An arginine projects from a loop at the edge of this binding site, with a lysine close by, next to a largely hydrophobic surface formed by strands and helices. The target is a NIPSNAP domain-containing protein from Actinomycetota, and the binder is a nanobody. All structures and binding effects here are model predictions, and experiments might show something different.

Target sequence: MLEMGFFRVREAKVDDLRSWMKEIEDREGEVLETFRNEGTRHERAFLLEGSDGPVLVYVMEVDDPEKARRAYADSKLPIDAEHRRVMGEVLVGGAEAEELLNISARRER

Starting nanobody: QVQLQESGGGLVQPGGSLRLSCAASGSVSSINNMGWYRQAPGKQRELVAAIPNTGIADYADSVKGRFTISRDNAKNTVYLQMNSLKPEDTAVYYCTAFEVPWGLQYWGQGTQVTVSS

Predicted starting complex, target first:
């Protein structure tokens, strides 16, 4: 199941966000442990330049979105605690997005 | 999930003040930021103010110096103090909360604020 997130980024903190994302990539072993706990299969993040400032877009493929949210919220892994702290510092709030289409090849099963 | 309960809207004269409150309940531990958006008739919903779990609040330019957002983390409640209200501030005000990386944006039902003489 694909999940998406859209978040306004503080202009002054864009470089902090970039640095954190690079650090996450260097800590792939810890990220994969988080993925196992969440049932996450794939995660991508993008930084867009919008007319109202920068927007972070998350795309995640997860088995069960509710289970994944609880696992992340309850996680004691250091990388997850750091992620929550960093995101609280660099993000302003949610950005609005209208979903126009949602089709999955797996729908019959 | 997360549920948001707003209060404090109403009718006020120009130059007056109102205080909005929003209490969050449910699965609140994953919420990174809370805030307020507003929507005037015929317009798109716009950010008013946002406050992270830690750090500095952000405001729309149109409300800077007049509105103050604050947060009581023990009560999972966010407040919007609105001073020096203008007719242009007339809108439905929505409490919102969001969580990363899941991108779920939660919305209250909205509270009407009307600034009119």
């Amino acid at each position: 199941m694909l999940e998406m997130g859209f978040f306004r980024v503080r202009e002054a903190k864009v470089d902090d966000l970039r640095s954190w994302m690079k650090e996450i990539e260097d800590r792939e072993g810890e990220v994969l442990e988080t993925f196992r706990n969440e049932g996450t299969r794939h995660e991508r993040a993008f930084l867009l330049e919008g007319s109202d400032g920068p927007v972070l877009v998350y795309v995640m493929e997860v088995d069960d979105p509710e289970k994944a949210r609880r696992a992340y919220a309850d996680s004691k892994l250091p990388i997850d605690a750091e992620h929550r702290r960093v995101m609280g510092e660099v993000l302003v709030g949610g950005a609005e997005a209208e979903e126009l289409l949602n089709i999955s090849a797996r729908r019959e099963r | 999930q997360v549920q948001l309960q707003e209060s404090g809207g109403g009718l006020v004269q120009p130059g007056g003040s109102l205080r909005l409150s929003c209490a969050a309940s449910g699965s609140v531990s994953s919420i990174n930021n809370m805030g307020w958006y507003r929507q005037a008739p015929g317009k798109q919903r716009e950010l008013v103010a946002a406050i992270p779990n830690t750090g500095i609040a952000d405001y729309a330019d149109s409300v800077k110096g007049r509105f103050t957002i604050s947060r009581d983390n023990a009560k999972n409640t966010v407040y919007l103090q609105m001073n020096s209200l203008k007719p242009e501030d007339t809108a439905v005000y929505y409490c919102t909360a969001f969580e990363v990386p899941w991108g779920l944006q939660y919305w209250g039902q909205g509270t009407q604020v009307t600034v009119s003489s």

Residues are numbered sequentially along each chain, not by an antibody scheme. At the start, the nanobody's CDR3 lays Phe98, Val100, Pro101 and Trp102 across the hydrophobic surface, while Asp58 in CDR2 forms a salt bridge with that arginine, the target's Arg10.

The first variant has threonine in place of Pro101, which packs against the target's Tyr58, Met60 and Tyr72. It is predicted to bind worse and is set aside. No reliable pose emerges, but threonine may be a poor substitute for a rigid, nonpolar ring in this arrangement of the loop.

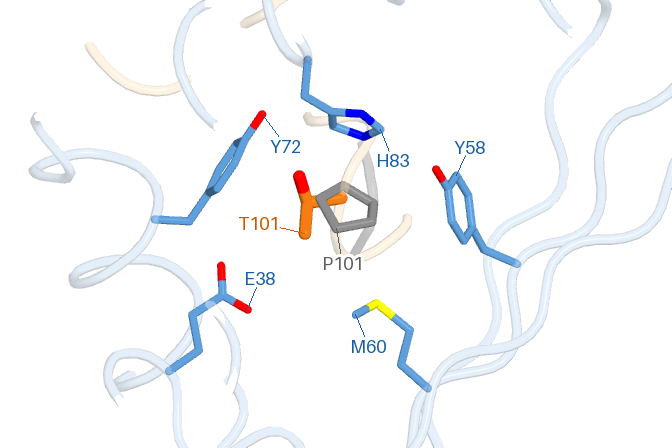
Threonine (orange) in place of Pro101 (gray), with target residues including Tyr58, Met60 and Tyr72 in blue. In every panel, a dashed line is a polar contact in that particular model; only those that persist from model to model count as bonds in the text.

Next comes phenylalanine in place of Trp102, whose indole lies against the target's Glu38, Met60, Val62, Ala68, Arg69 and Tyr72. The score is about level, and tryptophan stays. A smaller aromatic ring may be adequate, though the pose is too uncertain to say what it touches.

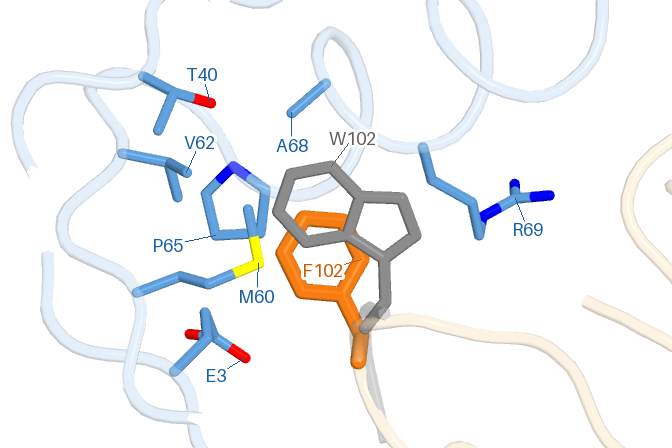
Phenylalanine in place of Trp102, with the target's Met60, Val62, Ala68 and Arg69.

In CDR2, a variant has tyrosine in place of Pro52, which only grazes the target's Arg10 and Gly88. The mutation is expected to reduce affinity, so the starting nanobody remains the best design so far. With no dependable pose, the contacts offer no explanation.

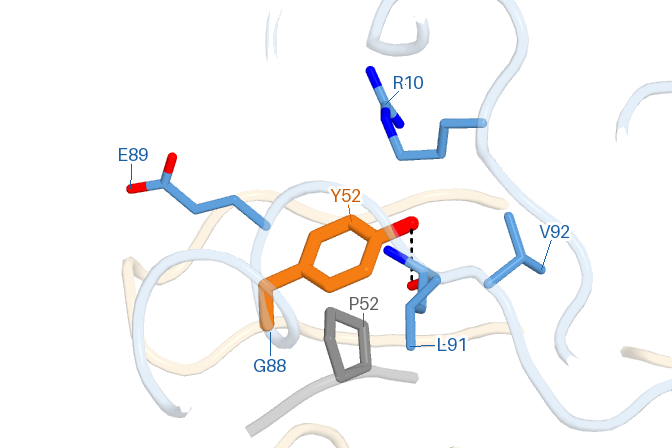
Tyrosine in place of Pro52, near the target's Arg10, Gly88 and Val92.

Two mutations now come together, tryptophan in place of Val100 and threonine in place of Pro101. The valine sits against the target's Phe7, Tyr58, Met87 and Leu91, and the proline against Tyr58, Met60 and Tyr72. This variant is superior by the score and becomes the best design so far.

The pose shifts. Trp100 keeps the valine's partners, reaches the target's Arg84 and Tyr72, and hydrogen-bonds to the latter, while Thr101 moves onto Ala73 and Arg84. The nanobody's Pro52 now rests on Arg10, its Asn32 on Gly88 and its Trp102 on Ala73, although Trp102 leaves Glu38 and Glu99 loses its salt bridge to the target's Arg69. Since threonine alone was unfavorable, it is tempting to credit the indole with filling the pocket, but tryptophan is never tested alone and the two may depend on each other.

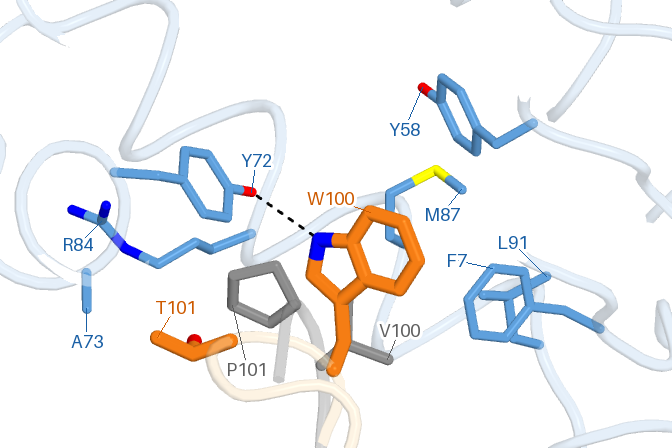
Tryptophan and threonine in place of Val100 and Pro101, with the old binder laid onto the new pose by the target's Phe7, Tyr72, Arg84 and Met87.

On this background, a variant has threonine in place of Phe98, whose ring covers the target's Phe7, Leu91, Val92 and Gly93. It is predicted to bind far worse, and phenylalanine stays. The complex cannot be placed with confidence, but a small polar side chain would probably leave this nonpolar patch uncovered.

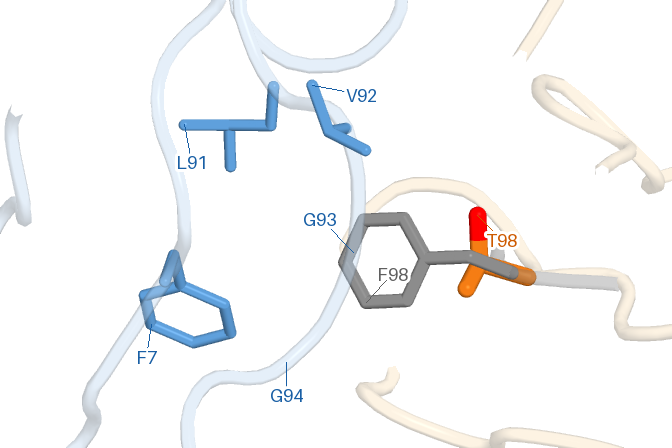
Threonine in place of Phe98, laid onto the earlier pose beside the target's Phe7, Leu91, Val92 and Gly93.

The next mutation is histidine in place of Trp100, which occupies the pocket lined by the target's Phe7, Tyr58, Tyr72, Arg84, Met87 and Leu91. A large loss of affinity is expected, and it is dropped. There is no trustworthy pose; presumably imidazole, though aromatic and able to hydrogen-bond, is too small and polar to replace the indole.

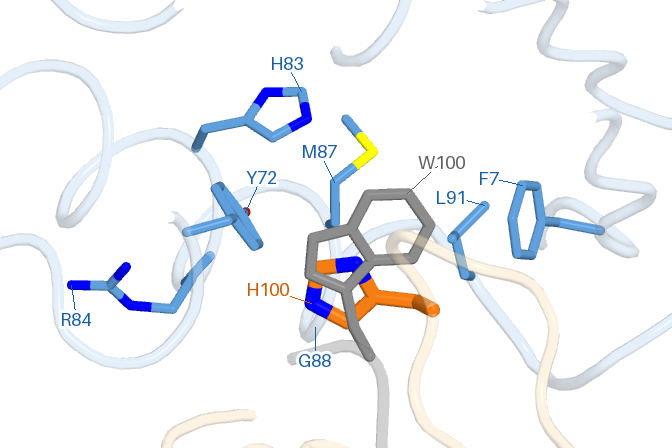
Histidine in place of Trp100, among the target's Phe7, Tyr72, Met87 and Leu91.

Serine in place of Thr101 removes a methyl group from a residue touching the target's Ala73 and Arg84. The variant is far inferior by the score, so threonine remains. The pose is uncertain, and one can only infer that threonine's branch supplies packing or steadies the loop in its shifted position.

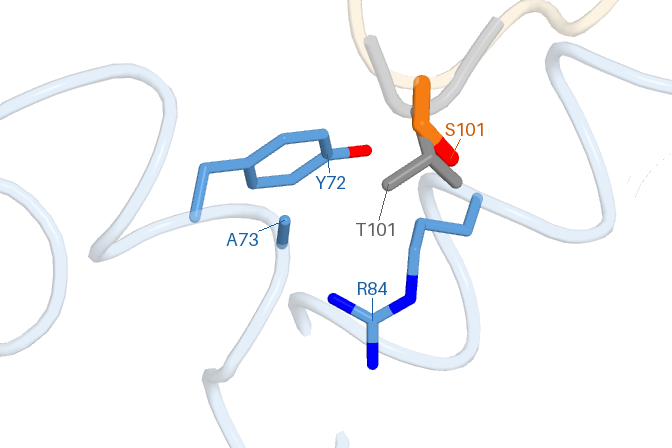
Serine in place of Thr101, laid onto the earlier pose near the target's Tyr72, Ala73 and Arg84.

Back in CDR2, a variant has tryptophan in place of Ile51, which makes only glancing contact with the target's Arg10. Predicted binding is much worse, and the mutation goes no further. No clear pose results. This position usually faces into a nanobody's own fold, so the bulk may distort CDR2.

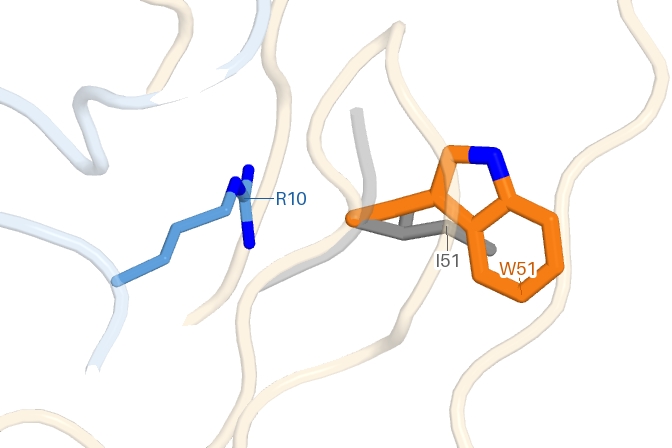
Tryptophan in place of Ile51, laid onto the earlier pose with the target's Arg10.

Tyrosine in place of Pro52 is tried again, now with Trp100 and Thr101 present and the proline resting on the target's Arg10. This time it is predicted to bind far better, and it becomes the best design so far. Tyrosine also packs against Arg10, so no new partner explains the gain, but an aromatic face suits a guanidinium group and may add a cation–π interaction. The reversal suggests that the shifted pose is what makes the ring useful.

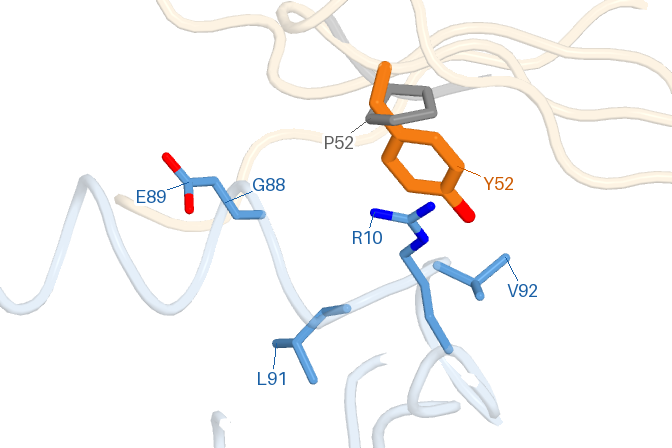
Tyrosine in place of Pro52, with the target's Arg10, Gly88, Glu89 and Val92.

Another variant combines lysine in place of Ile56 with aspartate in place of Thr101. The isoleucine just brushes the target's Arg10; the threonine packs on Ala73 and Arg84, and its backbone hydrogen-bonds to Arg69. Together the mutations are expected to reduce affinity, and neither is kept. Lys56 hardly reaches Arg10, and Asp101 retains only the Arg84 contact. Either like charges near Arg10 or the lost contacts could be responsible.

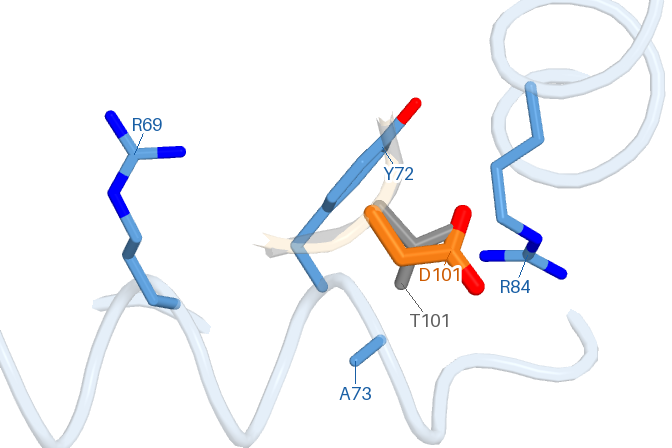
Aspartate in place of Thr101 in the double variant, with the target's Arg69, Tyr72, Ala73 and Arg84.

Aspartate in place of Thr101 is then tested alone, against the same threonine contacts. It too is inferior by the score and is discarded, so lysine is not needed to account for the previous loss. Asp101 gives up the target's Ala73 and the backbone bond to Arg69, and touches Arg84 without forming a salt bridge. As with serine, threonine's shape seems to be what is missed.

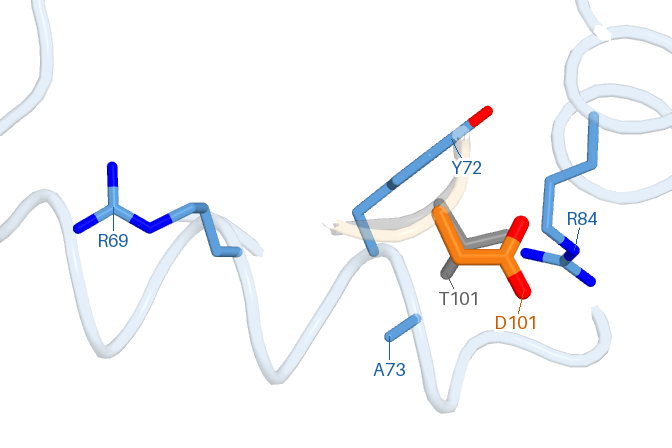
Aspartate alone in place of Thr101, with the target's Arg69, Tyr72, Ala73 and Arg84.

Tryptophan in place of Phe98 puts a larger ring system at the position covering the target's Phe7, Leu91, Val92 and Gly93. This is expected to reduce affinity sharply, and is not adopted. No convincing pose is found, but there may be too little room against the strand for an indole.

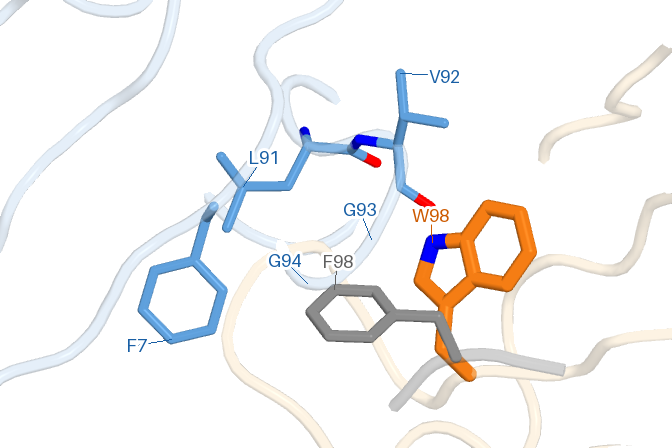
Tryptophan in place of Phe98, laid onto the earlier pose by the target's Phe7, Leu91, Val92 and Gly93.

Lysine in place of Phe98 offers the same patch a flexible, charged chain. The variant is predicted to bind far worse and is also left behind, again without a settled pose. Burying a charge here is probably costly, and the substitutions together suggest a close fit for a phenyl ring.

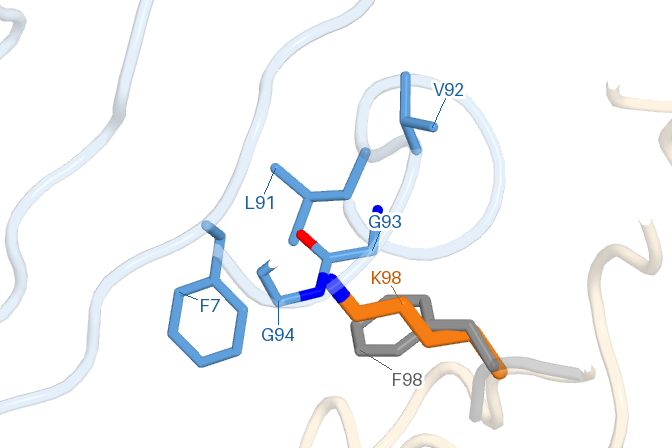
Lysine in place of Phe98, laid onto the earlier pose by the target's Phe7, Leu91, Val92 and Gly93.

Another variant has leucine in place of Trp100, whose pocket contacts now include the target's His83 as well as the hydrogen bond to Tyr72. By the score it is far inferior, so tryptophan stays. Leucine merely skims the target's Arg84, Gly88 and Leu91. The nanobody's Asn33 loses its hydrogen bond to the Leu91 backbone and Thr101 leaves Arg84, although Asn32 gains a bond to the Gly88 backbone. In this pose the pocket seems to need the indole's size as well as its hydrophobicity.

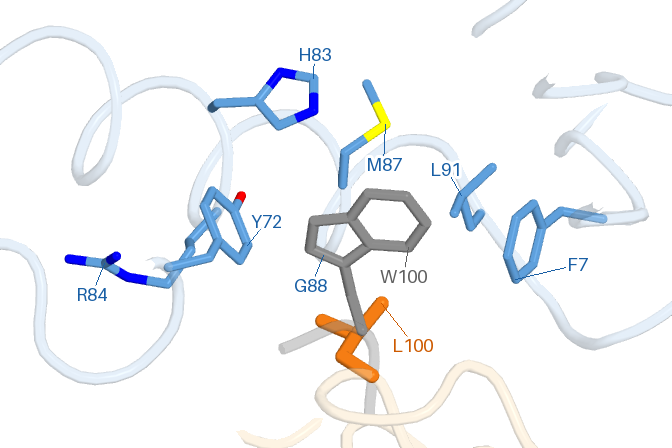
Leucine in place of Trp100, among the target's Phe7, Tyr72, Arg84, Met87 and Leu91.

Next is glutamate in place of Ile56, the CDR2 residue at the fringe of the target's Arg10. It is expected to enhance affinity, and the variant takes over as the best design so far. Glu56 packs against Arg10 and forms salt bridges with both Arg10 and Lys13, while the nanobody's Thr54 settles onto the target's Glu89. A long acidic side chain apparently complements this basic loop in a way isoleucine cannot.

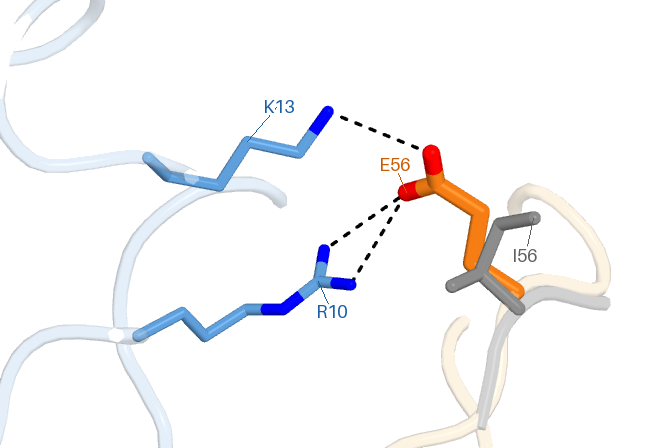
Glutamate in place of Ile56, with the target's Arg10 and Lys13.

Glutamine in place of Tyr52 exchanges the ring lying on the target's Arg10 for an amide. The variant is predicted to bind worse, and tyrosine is retained. Glutamine still touches Arg10, and the nanobody's Asn33 and Asp58 gain packing on Val92 and Arg10 respectively, but Thr54 leaves Glu89. Contact with the arginine probably counts for less without an aromatic face.

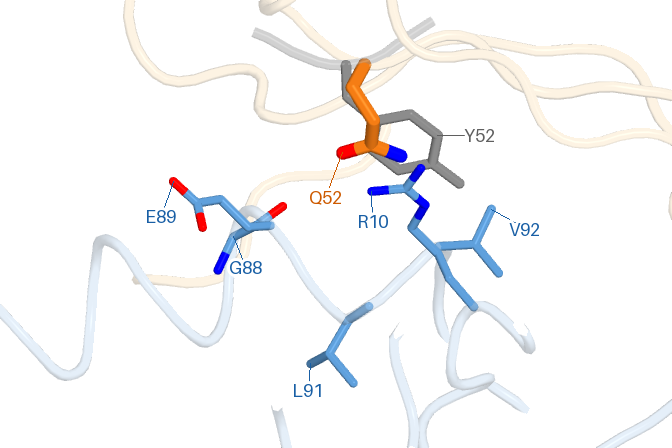
Glutamine in place of Tyr52, with the target's Arg10, Glu89 and Val92.

In CDR3, a variant has serine in place of Gly103, which scarcely meets the target's Phe7. Predicted affinity is essentially unchanged, and glycine stays. Serine packs against Phe7 and hydrogen-bonds to Arg69, so the added contacts bring no evident gain, perhaps because they cost solvation or backbone freedom.

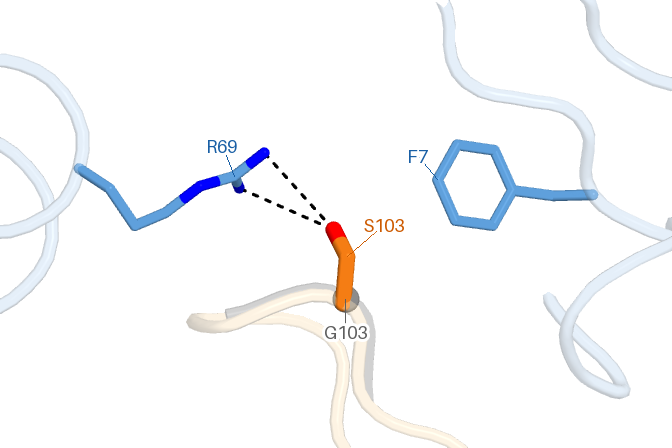
Serine in place of Gly103, with the target's Phe7 and Arg69.

Aspartate in place of Tyr52 brings a negative charge to where the ring packs on the target's Arg10. It is expected to reduce affinity greatly and is not kept. Asp52 does form a salt bridge with Arg10, and the neighboring contacts change as they did with glutamine. With the nanobody's Glu56 and Asp58 already serving that arginine, another carboxylate probably crowds like charges while sacrificing the ring.

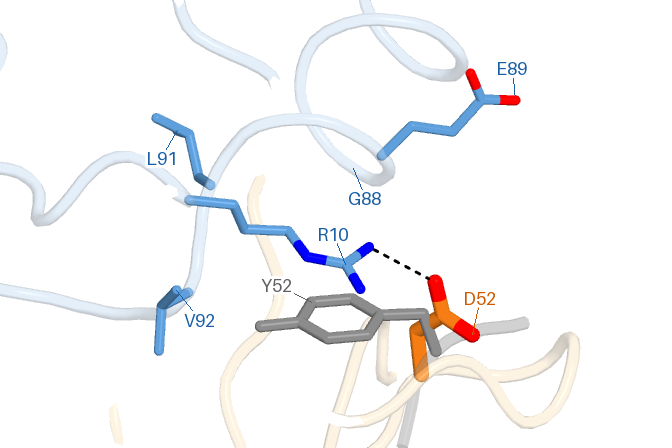
Aspartate in place of Tyr52, with the target's Arg10, Glu89 and Val92.

The best design overall carries Tyr52, Glu56, Trp100 and Thr101. It has a confidently modelled interface and is predicted to bind far better than the starting nanobody.

Final nanobody: QVQLQESGGGLVQPGGSLRLSCAASGSVSSINNMGWYRQAPGKQRELVAAIYNTGEADYADSVKGRFTISRDNAKNTVYLQMNSLKPEDTAVYYCTAFEWTWGLQYWGQGTQVTVSS

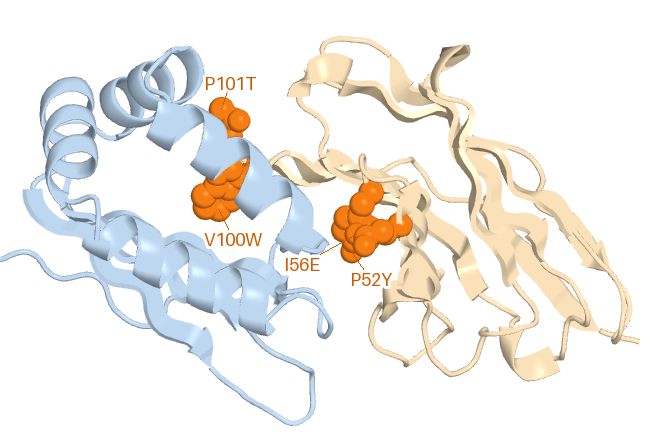
The final complex, with the target in pale blue, the nanobody in pale orange and the side chains that differ from the start as orange spheres.

For this target, the predictions favor a precisely sized hydrophobic center in CDR3. Phe98 covers the target's Phe7 and Leu91 to Gly93, Trp100 fills the pocket and hydrogen-bonds to Tyr72, and, alongside that tryptophan, the small, branched Thr101 meets Ala73 and Arg84. Once that pose is established, they favor a CDR2 that surrounds the target's Arg10, with an aromatic ring at position 52 and a glutamate at 56 that also reaches Lys13, beside the original Asp58. Positions 102 and 103 look more tolerant, on limited evidence. The predictions argue against polar or oversized replacements at 98, histidine or leucine at 100, serine or aspartate at 101, bulk at 51, and trading the ring at 52 for an amide or acid, even one that makes a salt bridge.